# Side-chain replacements in a minibinder against a metallo-beta-lactamase domain-containing protein

A loop tyrosine, with several aspartates nearby, marked the site on a Pseudomonadota metallo-beta-lactamase domain-containing protein against which an 87-residue minibinder was modelled. All structures and changes in binding were computed predictions, unconfirmed by experiment.

Target sequence: MRVAKDWYGVETLGEGVSRIHEIHVADWLRCNIWHVQGRDRDLIIDTGMGLRPLVEEVARLGDRPITAIMTHSHFDHSAGLHQFHDRCGHHTEAEIIAHPDAANTVADTGYVRAETFTALPWEGFSHDQFEVKPAPLTRLLDEGDVVDLGDRAFKVFHLPGHSPGSIALYEAATGLLFSGDVVYDGALIDDLYHSEAEVLKESHARLRELPVTRVHAGHFESFGQDRMIEIIDEYLAGGRRVGDPDAWIAGEMNKESKNG

Starting binder: MPLTAEELFAAIDELAAALERKYPDSSDWRRRDAQMKLNWLRRKLRENGTLTLNQLASAIDMAENRGLDDTPAYERVKRQYAAVARQ

Backbone model:
């Protein structure tokens, strides 16, 4: 397997929002890294797997002041957080990201495997070398806190259940919602060691009532309010669950082979 | 020789007891986080009658990171991992 020349892809979506993604991480794991431009500073929401330097390799991030937020401490969202000076997240997951290991970041659940990567981030990399580096939070967030970019403000929603400290960021002026893994257009995960499915249902009930124009989720394509409600209702009806990770990954890899 | 479900439950219980001895303060985040992992493993074992390679690896990683790798239960979990990996 060759070393990748380019690691990050960038898609500009309007309203000062771009999606950054790790092009050599399999689409069944790849998280969305959201870049939001503001007057006084930019916002990065989630950070990917931390395998290549984001600011150096994504030119639009240049010398701008950046606030980086993890929506939760799972490895595919938090592993690049150490690369940023200003690091935010929910207080209930602060100890995890200050003292990360494979177990508490759920990197030990089988999603990090040889098939996860289609190119190497550097010569001699093996998936066994993947680790989340310590990234103590510089600001602890809670429900109702505001992340202010000067001309834009994002309200923090604490929406636990996928993880104890899962948050979403909501800009009321535009109706934009950055949902992390609370909701995305794919199979949802509610059975990790610190997940609570009943709590996730309560979080979904709150989210279902929120007026949104666009959901920029932790995985997969963005969607509108009607699709958000449809995803939530399908989950509440017993669908859209990952279940056994190994079986689900095998199914996803089979779909990629047939489509590819 | 693979462990039975009963033997795996016993190993989890032994790790939980060792965790409480090592971290006697119930408010210690290391204890709370590791206890959530052990509870999850117990739930998976109850649901499925066994533990997968990834679940066994998770038990091994937690035990090592929390200093519980000096217990007989840790050694049994490691042997189970090796046995399942050969199948």
């Amino acid at each position: 397997m060759r070393v990748a020349k380019d690691w990050y892809g960038v898609e500009t979506l309007g309203e000062g929002v771009s999606r950054i993604h790790e092009i050599h991480v399999a689409d069944w794991l790849r998280c969305n890294i959201w870049h939001v431009q503001g007057r006084d500073r930019d916002l990065i929401i989630d950070t990917g797997m931390g395998l290549r330097p984001l600011v150096e390799e994504v030119a639009r991030l240049g010398d701008r002041p950046i606030t980086a937020i993890m929506t939760h401490s799972h490895f595919d969202h938090s592993a690049g957080l150490h690369q940023f000076h200003d690091r935010c997240g929910h207080h209930t997951e602060a100890e995890i990201i200050a003292h990360p290991d494979a177990a508490n970041t759920v990197a030990d659940t089988g999603y990090v495997r040889a098939e996860t990567f289609t190119a190497l981030p550097w010569e001699g990399f093996s998936h066994d070398q993947f680790e989340v580096k310590p990234a103590p939070l510089t600001r602890l967030l809670d429900e109702g806190d505001v992340v202010d970019l000067g001309d834009r403000a994002f309200k923090v929603f604490h929406l636990p259940g996928h993880s104890p400290g899962s948050i979403a960021l909501y800009e009321a002026a535009t109706g934009l919602l950055f949902s992390g893994d609370v909701v995305y257009d794919g199979a949802l995960i509610d059975d990790l060691y610190h997940s609570e499915a009943e709590v996730l249902k309560e979080s979904h009930a709150r989210l279902r009532e929120l007026p949104v124009t666009r959901v920029h989720a932790g995985h997969f394509e963005s969607f509108g309010q009607d699709r958000m409600i449809e995803i939530i209702d399908e989950y509440l009806a017993g669908g859209r669950r990952v279940g056994d990770p190994d079986a689900w990954i095998a199914g996803e890899m089979n779909k990629e082979s047939k489509n590819g | 020789m693979p462990l039975t479900a009963e033997e795996l439950f016993a190993a989890i219980d032994e790790l939980a007891a060792a965790l409480e001895r090592k971290y006697p303060d119930s408010s210690d985040w290391r204890r709370r986080d590791a206890q959530m992992k052990l509870n999850w493993l117990r739930r998976k074992l109850r649901e499925n009658g066994t533990l997968t390679l990834n679940q066994l690896a998770s038990a091994i990683d937690m035990a090592e990171n929390r200093g519980l790798d000096d217990t007989p239960a840790y050694e049994r979990v490691k042997r189970q991992y090796a046995a399942v990996a050969r199948q």

Binder helix 2 gathered D33, M36, K37 and W40 around target Y193, while helix 3 ran past target D101, D108 and T109. Each trial modified the best design so far, termed the current lead, and was compared with it.

## R43→M + K44→Y + R66→H

The variant carrying R43→M + K44→Y + R66→H was predicted to bind far more weakly than the starting design. R43 and K44 on helix 2 had formed salt bridges with target D191, as R66 on helix 3 had with target D101. No reliable complex emerged. The loss of positive charge was a plausible cause, although no single replacement could be blamed.

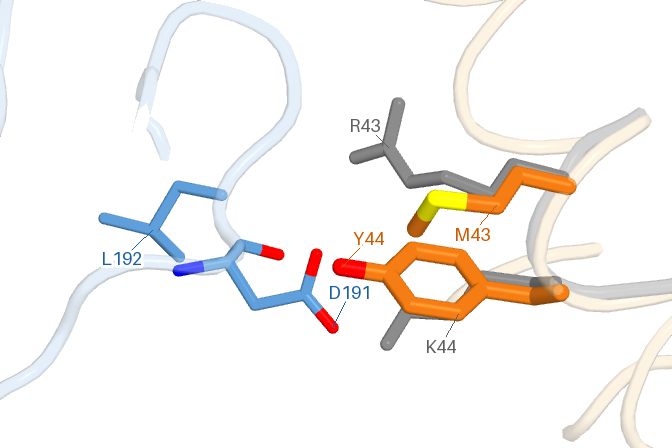
K44→Y and R43→M beside target D191 and L192, with old side chains in gray, new ones in orange and target residues in blue. The close-ups each come from a single predicted structure, whose polar contacts are dashed; some don't hold up in repeat predictions, and the text doesn't count them.

## R66→A

Predicted affinity after R66→A turned out far lower. Alanine could offer neither the reach nor the charge with which arginine had paired with target D101, and the binder's placement became uncertain. This suggested that the salt bridge helped to anchor helix 3.

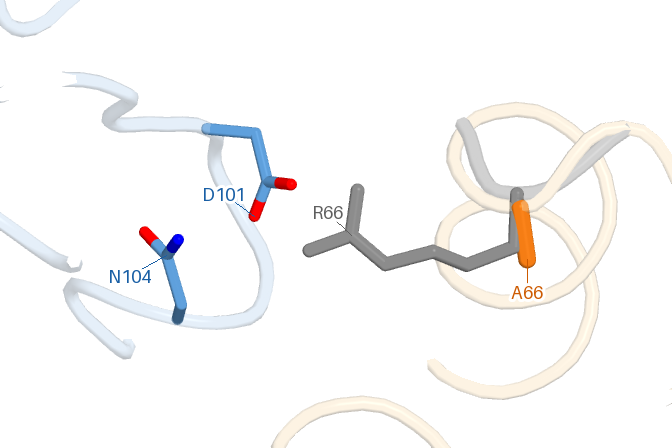
R66→A beside target D101 and N104.

## A57→R

With A57→R, the binder was expected to associate more readily than the current lead. The alanine, on helix 3, had made no lasting contact, whereas arginine lay against target D108. Its length and positive charge probably suited this acidic loop, although no salt bridge appeared. The replacement was carried forward.

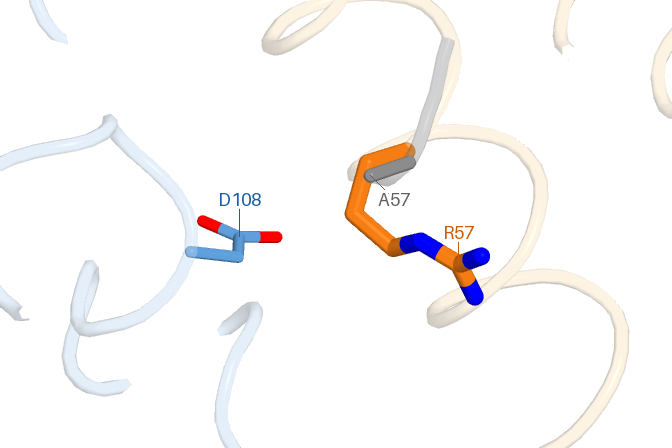
A57→R next to target D108.

## M36→A + K44→R + R57→A

M36→A + K44→R + R57→A was predicted to disfavor complex formation strongly. These replacements shortened the helix 2 methionine that had rested on target Y193 and H194, altered a partner of target D191, and withdrew the arginine just placed against target D108. The resulting model was unreliable, and their separate contributions could not be resolved.

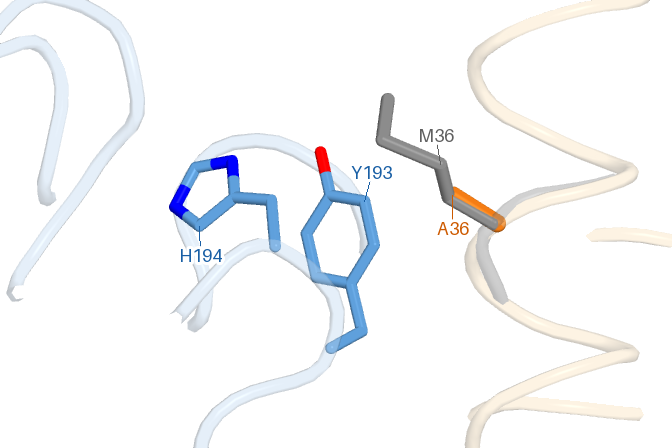
M36→A facing target Y193 and H194.

## D33→T

For the D33→T variant, computed affinity was far below that of the current lead. The aspartate had touched target Y193 and formed a hydrogen bond with it. Threonine, neutral and branched near the backbone, may have failed to reproduce that geometry, but no trustworthy bound structure was available to show this.

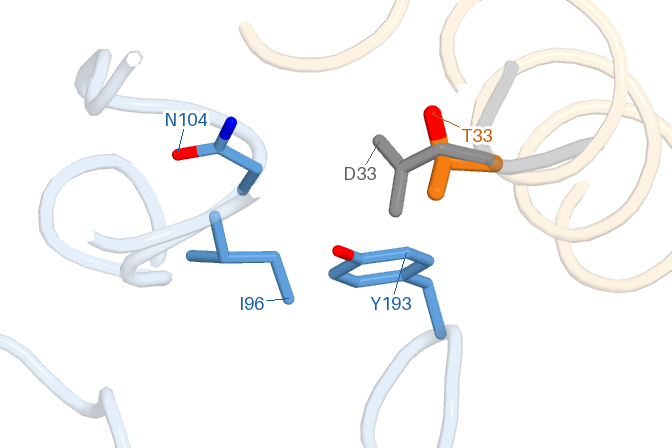
D33→T among target I96, N104 and Y193.

## K44→R

Evaluated alone, K44→R gave a binder predicted to bind far more weakly than the current lead, with no dependable bound arrangement. Since arginine kept the positive charge, the salt bridge to target D191 perhaps depended on the compact tip of lysine. This replacement could by itself have accounted for the decline seen when it accompanied M36→A + R57→A.

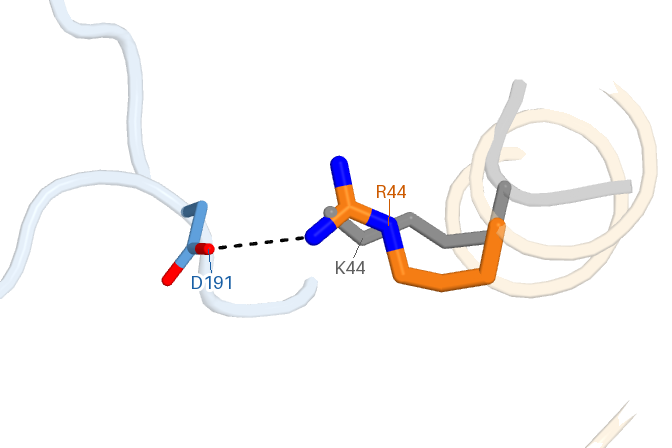
K44→R opposite target D191.

## K44→E

Modelled affinity following K44→E proved far lower. Glutamate put a negative charge where lysine had paired with target D191, so repulsion was likely, though the complex was too uncertain to inspect. Taken with the arginine result, this implied that both charge and shape mattered here.

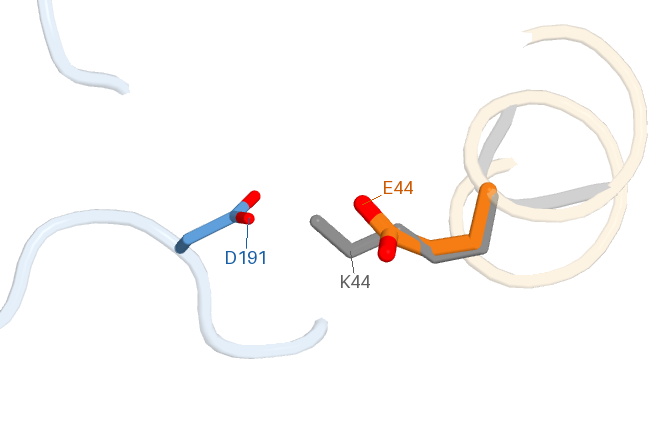
K44→E opposite target D191.

## W40→N

The W40→N variant was expected to associate far less readily than the current lead. Tryptophan had covered target L192 and Y193 while donating a hydrogen bond to the backbone of target D191. Asparagine can also donate such bonds but lacks the broad nonpolar face, which may explain why no convincing complex was found.

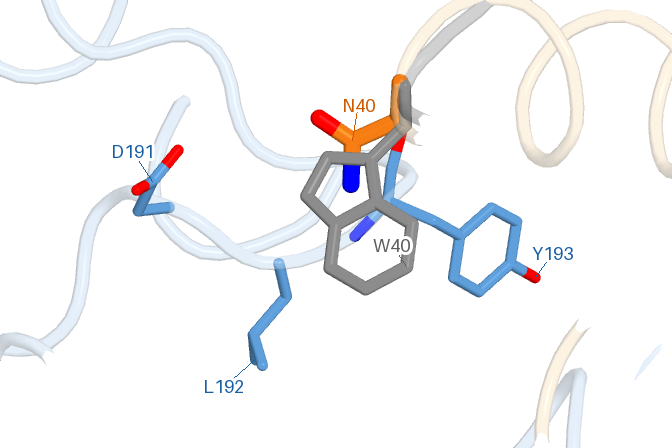
W40→N beside target D191, L192 and Y193.

## W29→Y

According to the prediction, W29→Y heavily disfavored complex formation. This helix 2 tryptophan had leaned on target E95 and H99, and with tyrosine the binder had no well-defined position. An aromatic ring alone was apparently insufficient, perhaps because the larger indole was needed to span that surface.

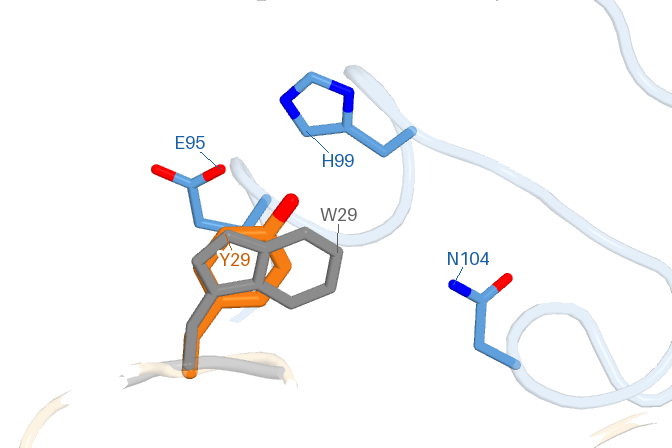
W29→Y near target E95, H99 and N104.

## W29→Q

Variant W29→Q had far lower predicted affinity than the current lead. Glutamine put a flexible, polar side chain where the flat indole had met target E95 and H99, and the docking was again doubtful. Both replacements at this position pointed to a need for the size and shape of tryptophan.

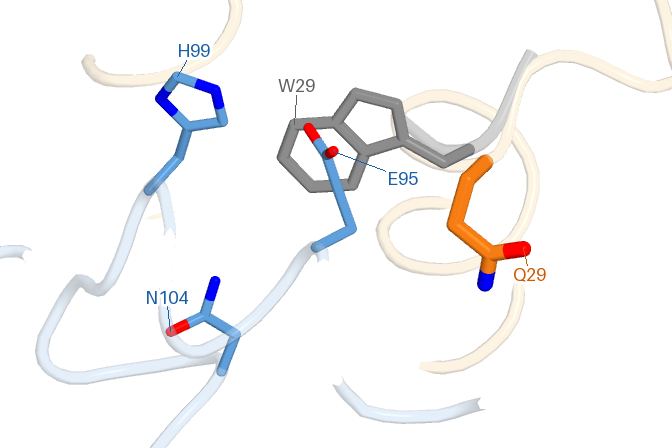
W29→Q near target E95, H99 and N104.

## K37→I

The binder bearing K37→I was predicted to bind far more strongly than the current lead. Lysine had lain against target Y193 and formed a hydrogen bond with the backbone of target A103. Isoleucine packed against both residues, suggesting that a compact hydrophobic group suited the space between ring and methyl group better than a charged one.

Elsewhere, binder D33 moved its hydrogen bond and packing from target Y193 to target N104, and binder R43 lost its salt bridge with target D191, which therefore seemed dispensable in this design. K37→I joined A57→R in the current lead.

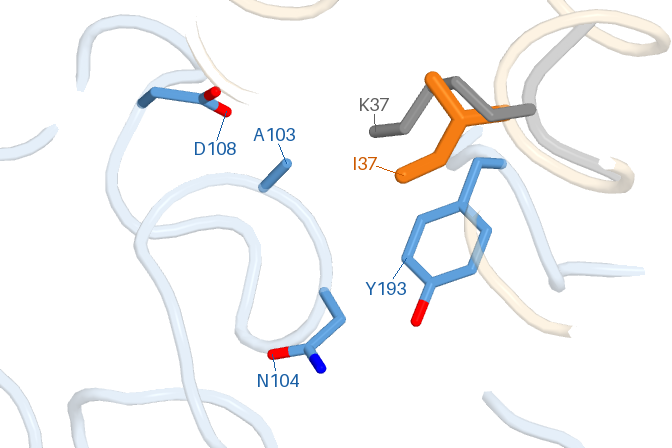
K37→I among target A103, N104, D108 and Y193.

## M36→F

Computed affinity after M36→F came out far lower. Methionine had fitted against target Y193 and H194, whereas the phenylalanine variant could not be placed reliably. Both side chains are hydrophobic, so the rigid, wider ring probably could not follow a surface to which the flexible methionine had adapted.

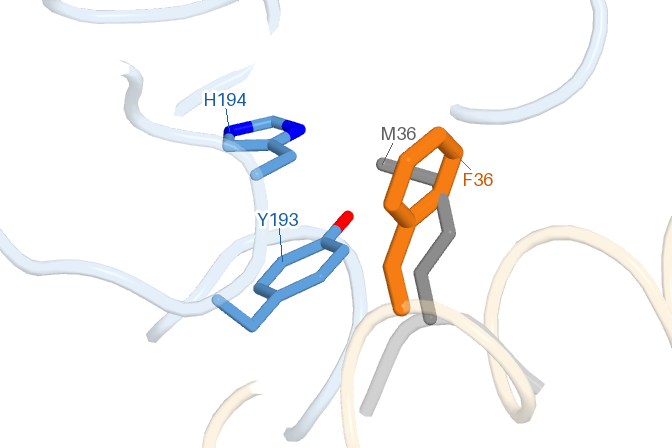
M36→F facing target Y193 and H194.

## N54→M + D61→S + N65→S

With N54→M + D61→S + N65→S, all on helix 3, the binder was expected to associate more readily than the current lead. Methionine gave up the hydrogen bonds that N54 had made to target D246 and the T109 backbone, but remained against T109 and reached the nonpolar ring of target P245. Serine at position 61 removed a negative charge beside target D108, formed a hydrogen bond with it and also touched target A103. S65 stayed against target D101 and added a hydrogen bond that N65 had lacked in the current lead.

Binder R57 also gained a salt bridge with target D246 and hydrogen bonds to the target backbone at D108 and T109, while binder W40 and S58 lost their hydrogen bonds to the target. Relief of charge repulsion was an attractive explanation, but no replacement was tested alone. All three were carried forward.

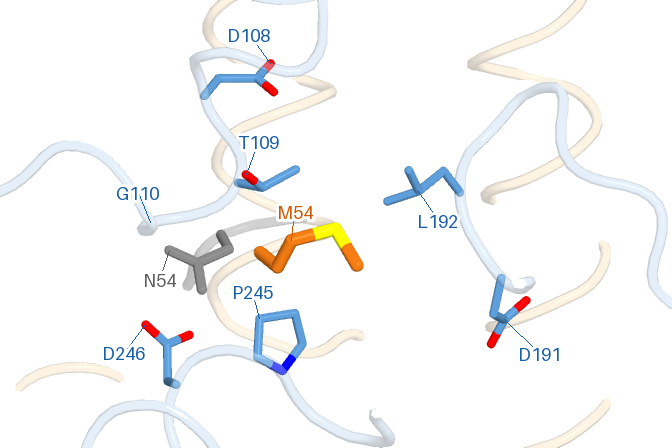
N54→M with nearby target residues, including T109, P245 and D246.

## D33→Q

D33→Q was predicted to leave complex formation essentially unaffected. Glutamine kept the hydrogen bond to target N104 without the aspartate's packing, and binder L53 came into contact with target D246. Hydrogen bonding thus seemed more relevant here than negative charge. The current lead retained D33.

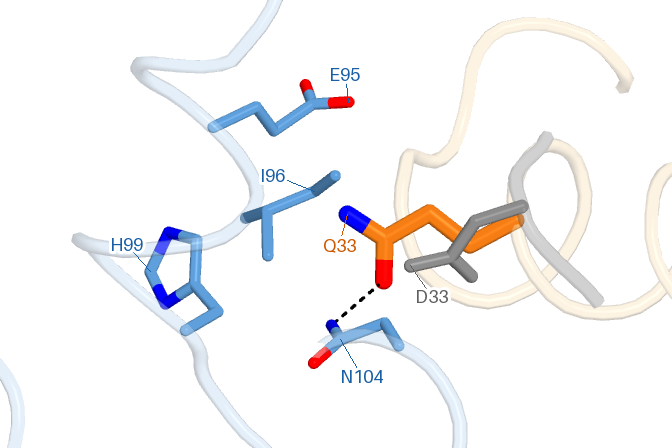
D33→Q among target E95, I96, H99 and N104.

## S65→T

For variant S65→T, modelled affinity was similar to that of the current lead. Threonine still touched target D101 but lost the serine's hydrogen bond, which either contributed little or was offset by the added methyl group. Serine was kept.

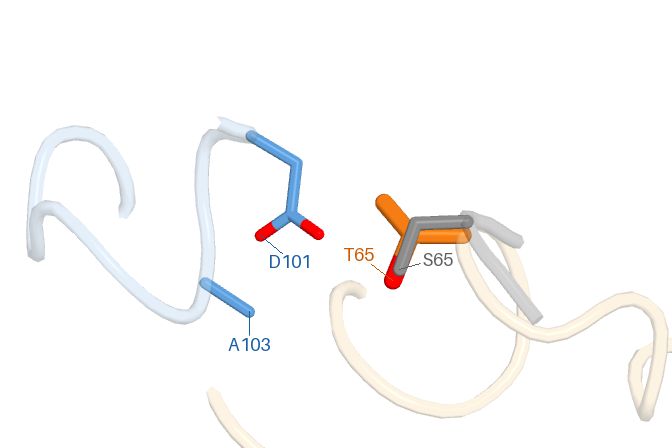
S65→T beside target D101 and A103.

## W40→I + M54→D + R66→H

The combination W40→I + M54→D + R66→H was predicted to bind far more weakly than the current lead. It removed the indole from target L192 and Y193, put a carboxylate where methionine had met target T109 and P245, and took away the arginine paired with target D101. No credible complex remained. Each replacement was a possible cause, particularly as positions 40 and 66 had already been sensitive to other changes.

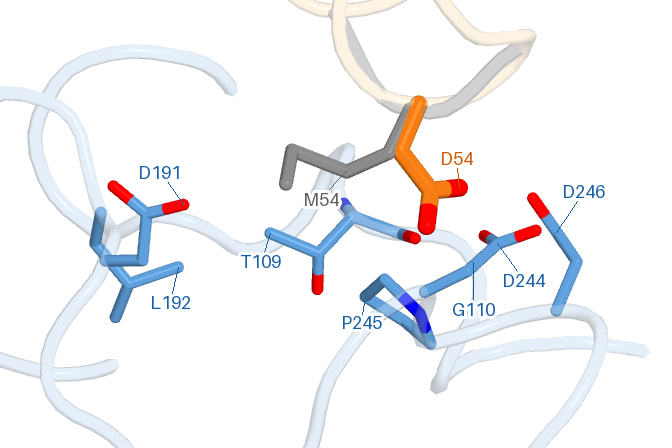
M54→D with nearby target residues, including T109, D244, P245 and D246.

## R57→E

Predicted affinity following R57→E was far lower. Glutamate merely rested against target D108, without the arginine's salt bridge to target D246 or its hydrogen bonds to the D108 and T109 backbone. Binder S61 also lost its contact with target A103 and its hydrogen bond to D108, although binder W40 regained its bond to the target D191 backbone. A negative charge between the target's aspartates was probably repelled.

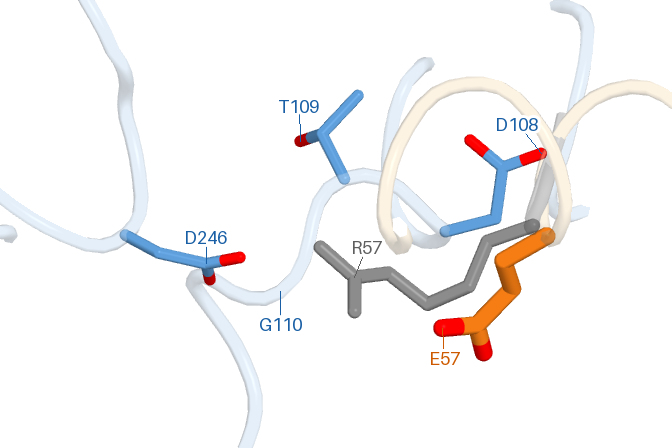
R57→E among target D108, T109, G110 and D246.

## K37→I + N54→M + A57→R + D61→S + N65→S

The best design overall carried these five replacements. Its interface was modelled with confidence, and it was predicted to bind far more strongly than the starting design.

Final binder: MPLTAEELFAAIDELAAALERKYPDSSDWRRRDAQMILNWLRRKLRENGTLTLMQLRSAISMAESRGLDDTPAYERVKRQYAAVARQ

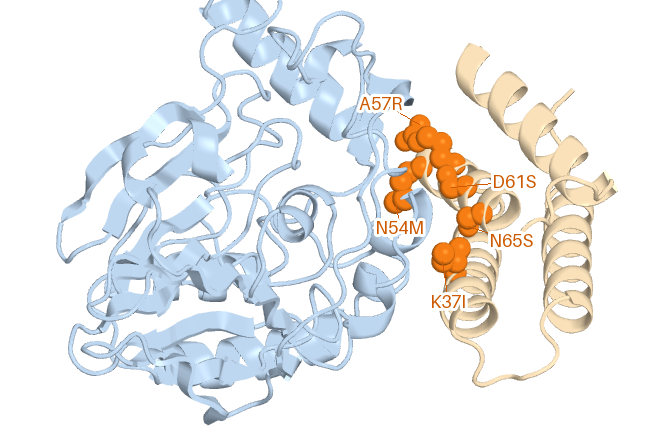
The whole final complex, with the target in pale blue, the binder in pale orange and side chains that differ from the start as orange spheres.

The predictions favored a hydrophobic face on binder helix 2 around target Y193, comprising a flexible methionine at 36, a compact isoleucine at 37 and a broad tryptophan at 40, with another tryptophan at 29 against target E95 and H99. Around this face, they favored positive charges opposite the target's aspartates: lysine at 44 for D191, arginine at 57 for D246 and the D108 loop, and arginine at 66 for D101.

Methionine at binder position 54 and serines at 61 and 65 were favored as a group. Position 65 also accepted threonine, and position 33 accepted aspartate or glutamine, each able to form a hydrogen bond with target N104. The predictions argued against acidic residues at 44 or 57, smaller residues in place of either tryptophan, alanine at 66 and, in the earlier design where it was tried, threonine at 33. Even the seemingly conservative K44→R, W29→Y and M36→F were strongly disfavored, suggesting that this target required a match in side-chain shape as well as in chemistry.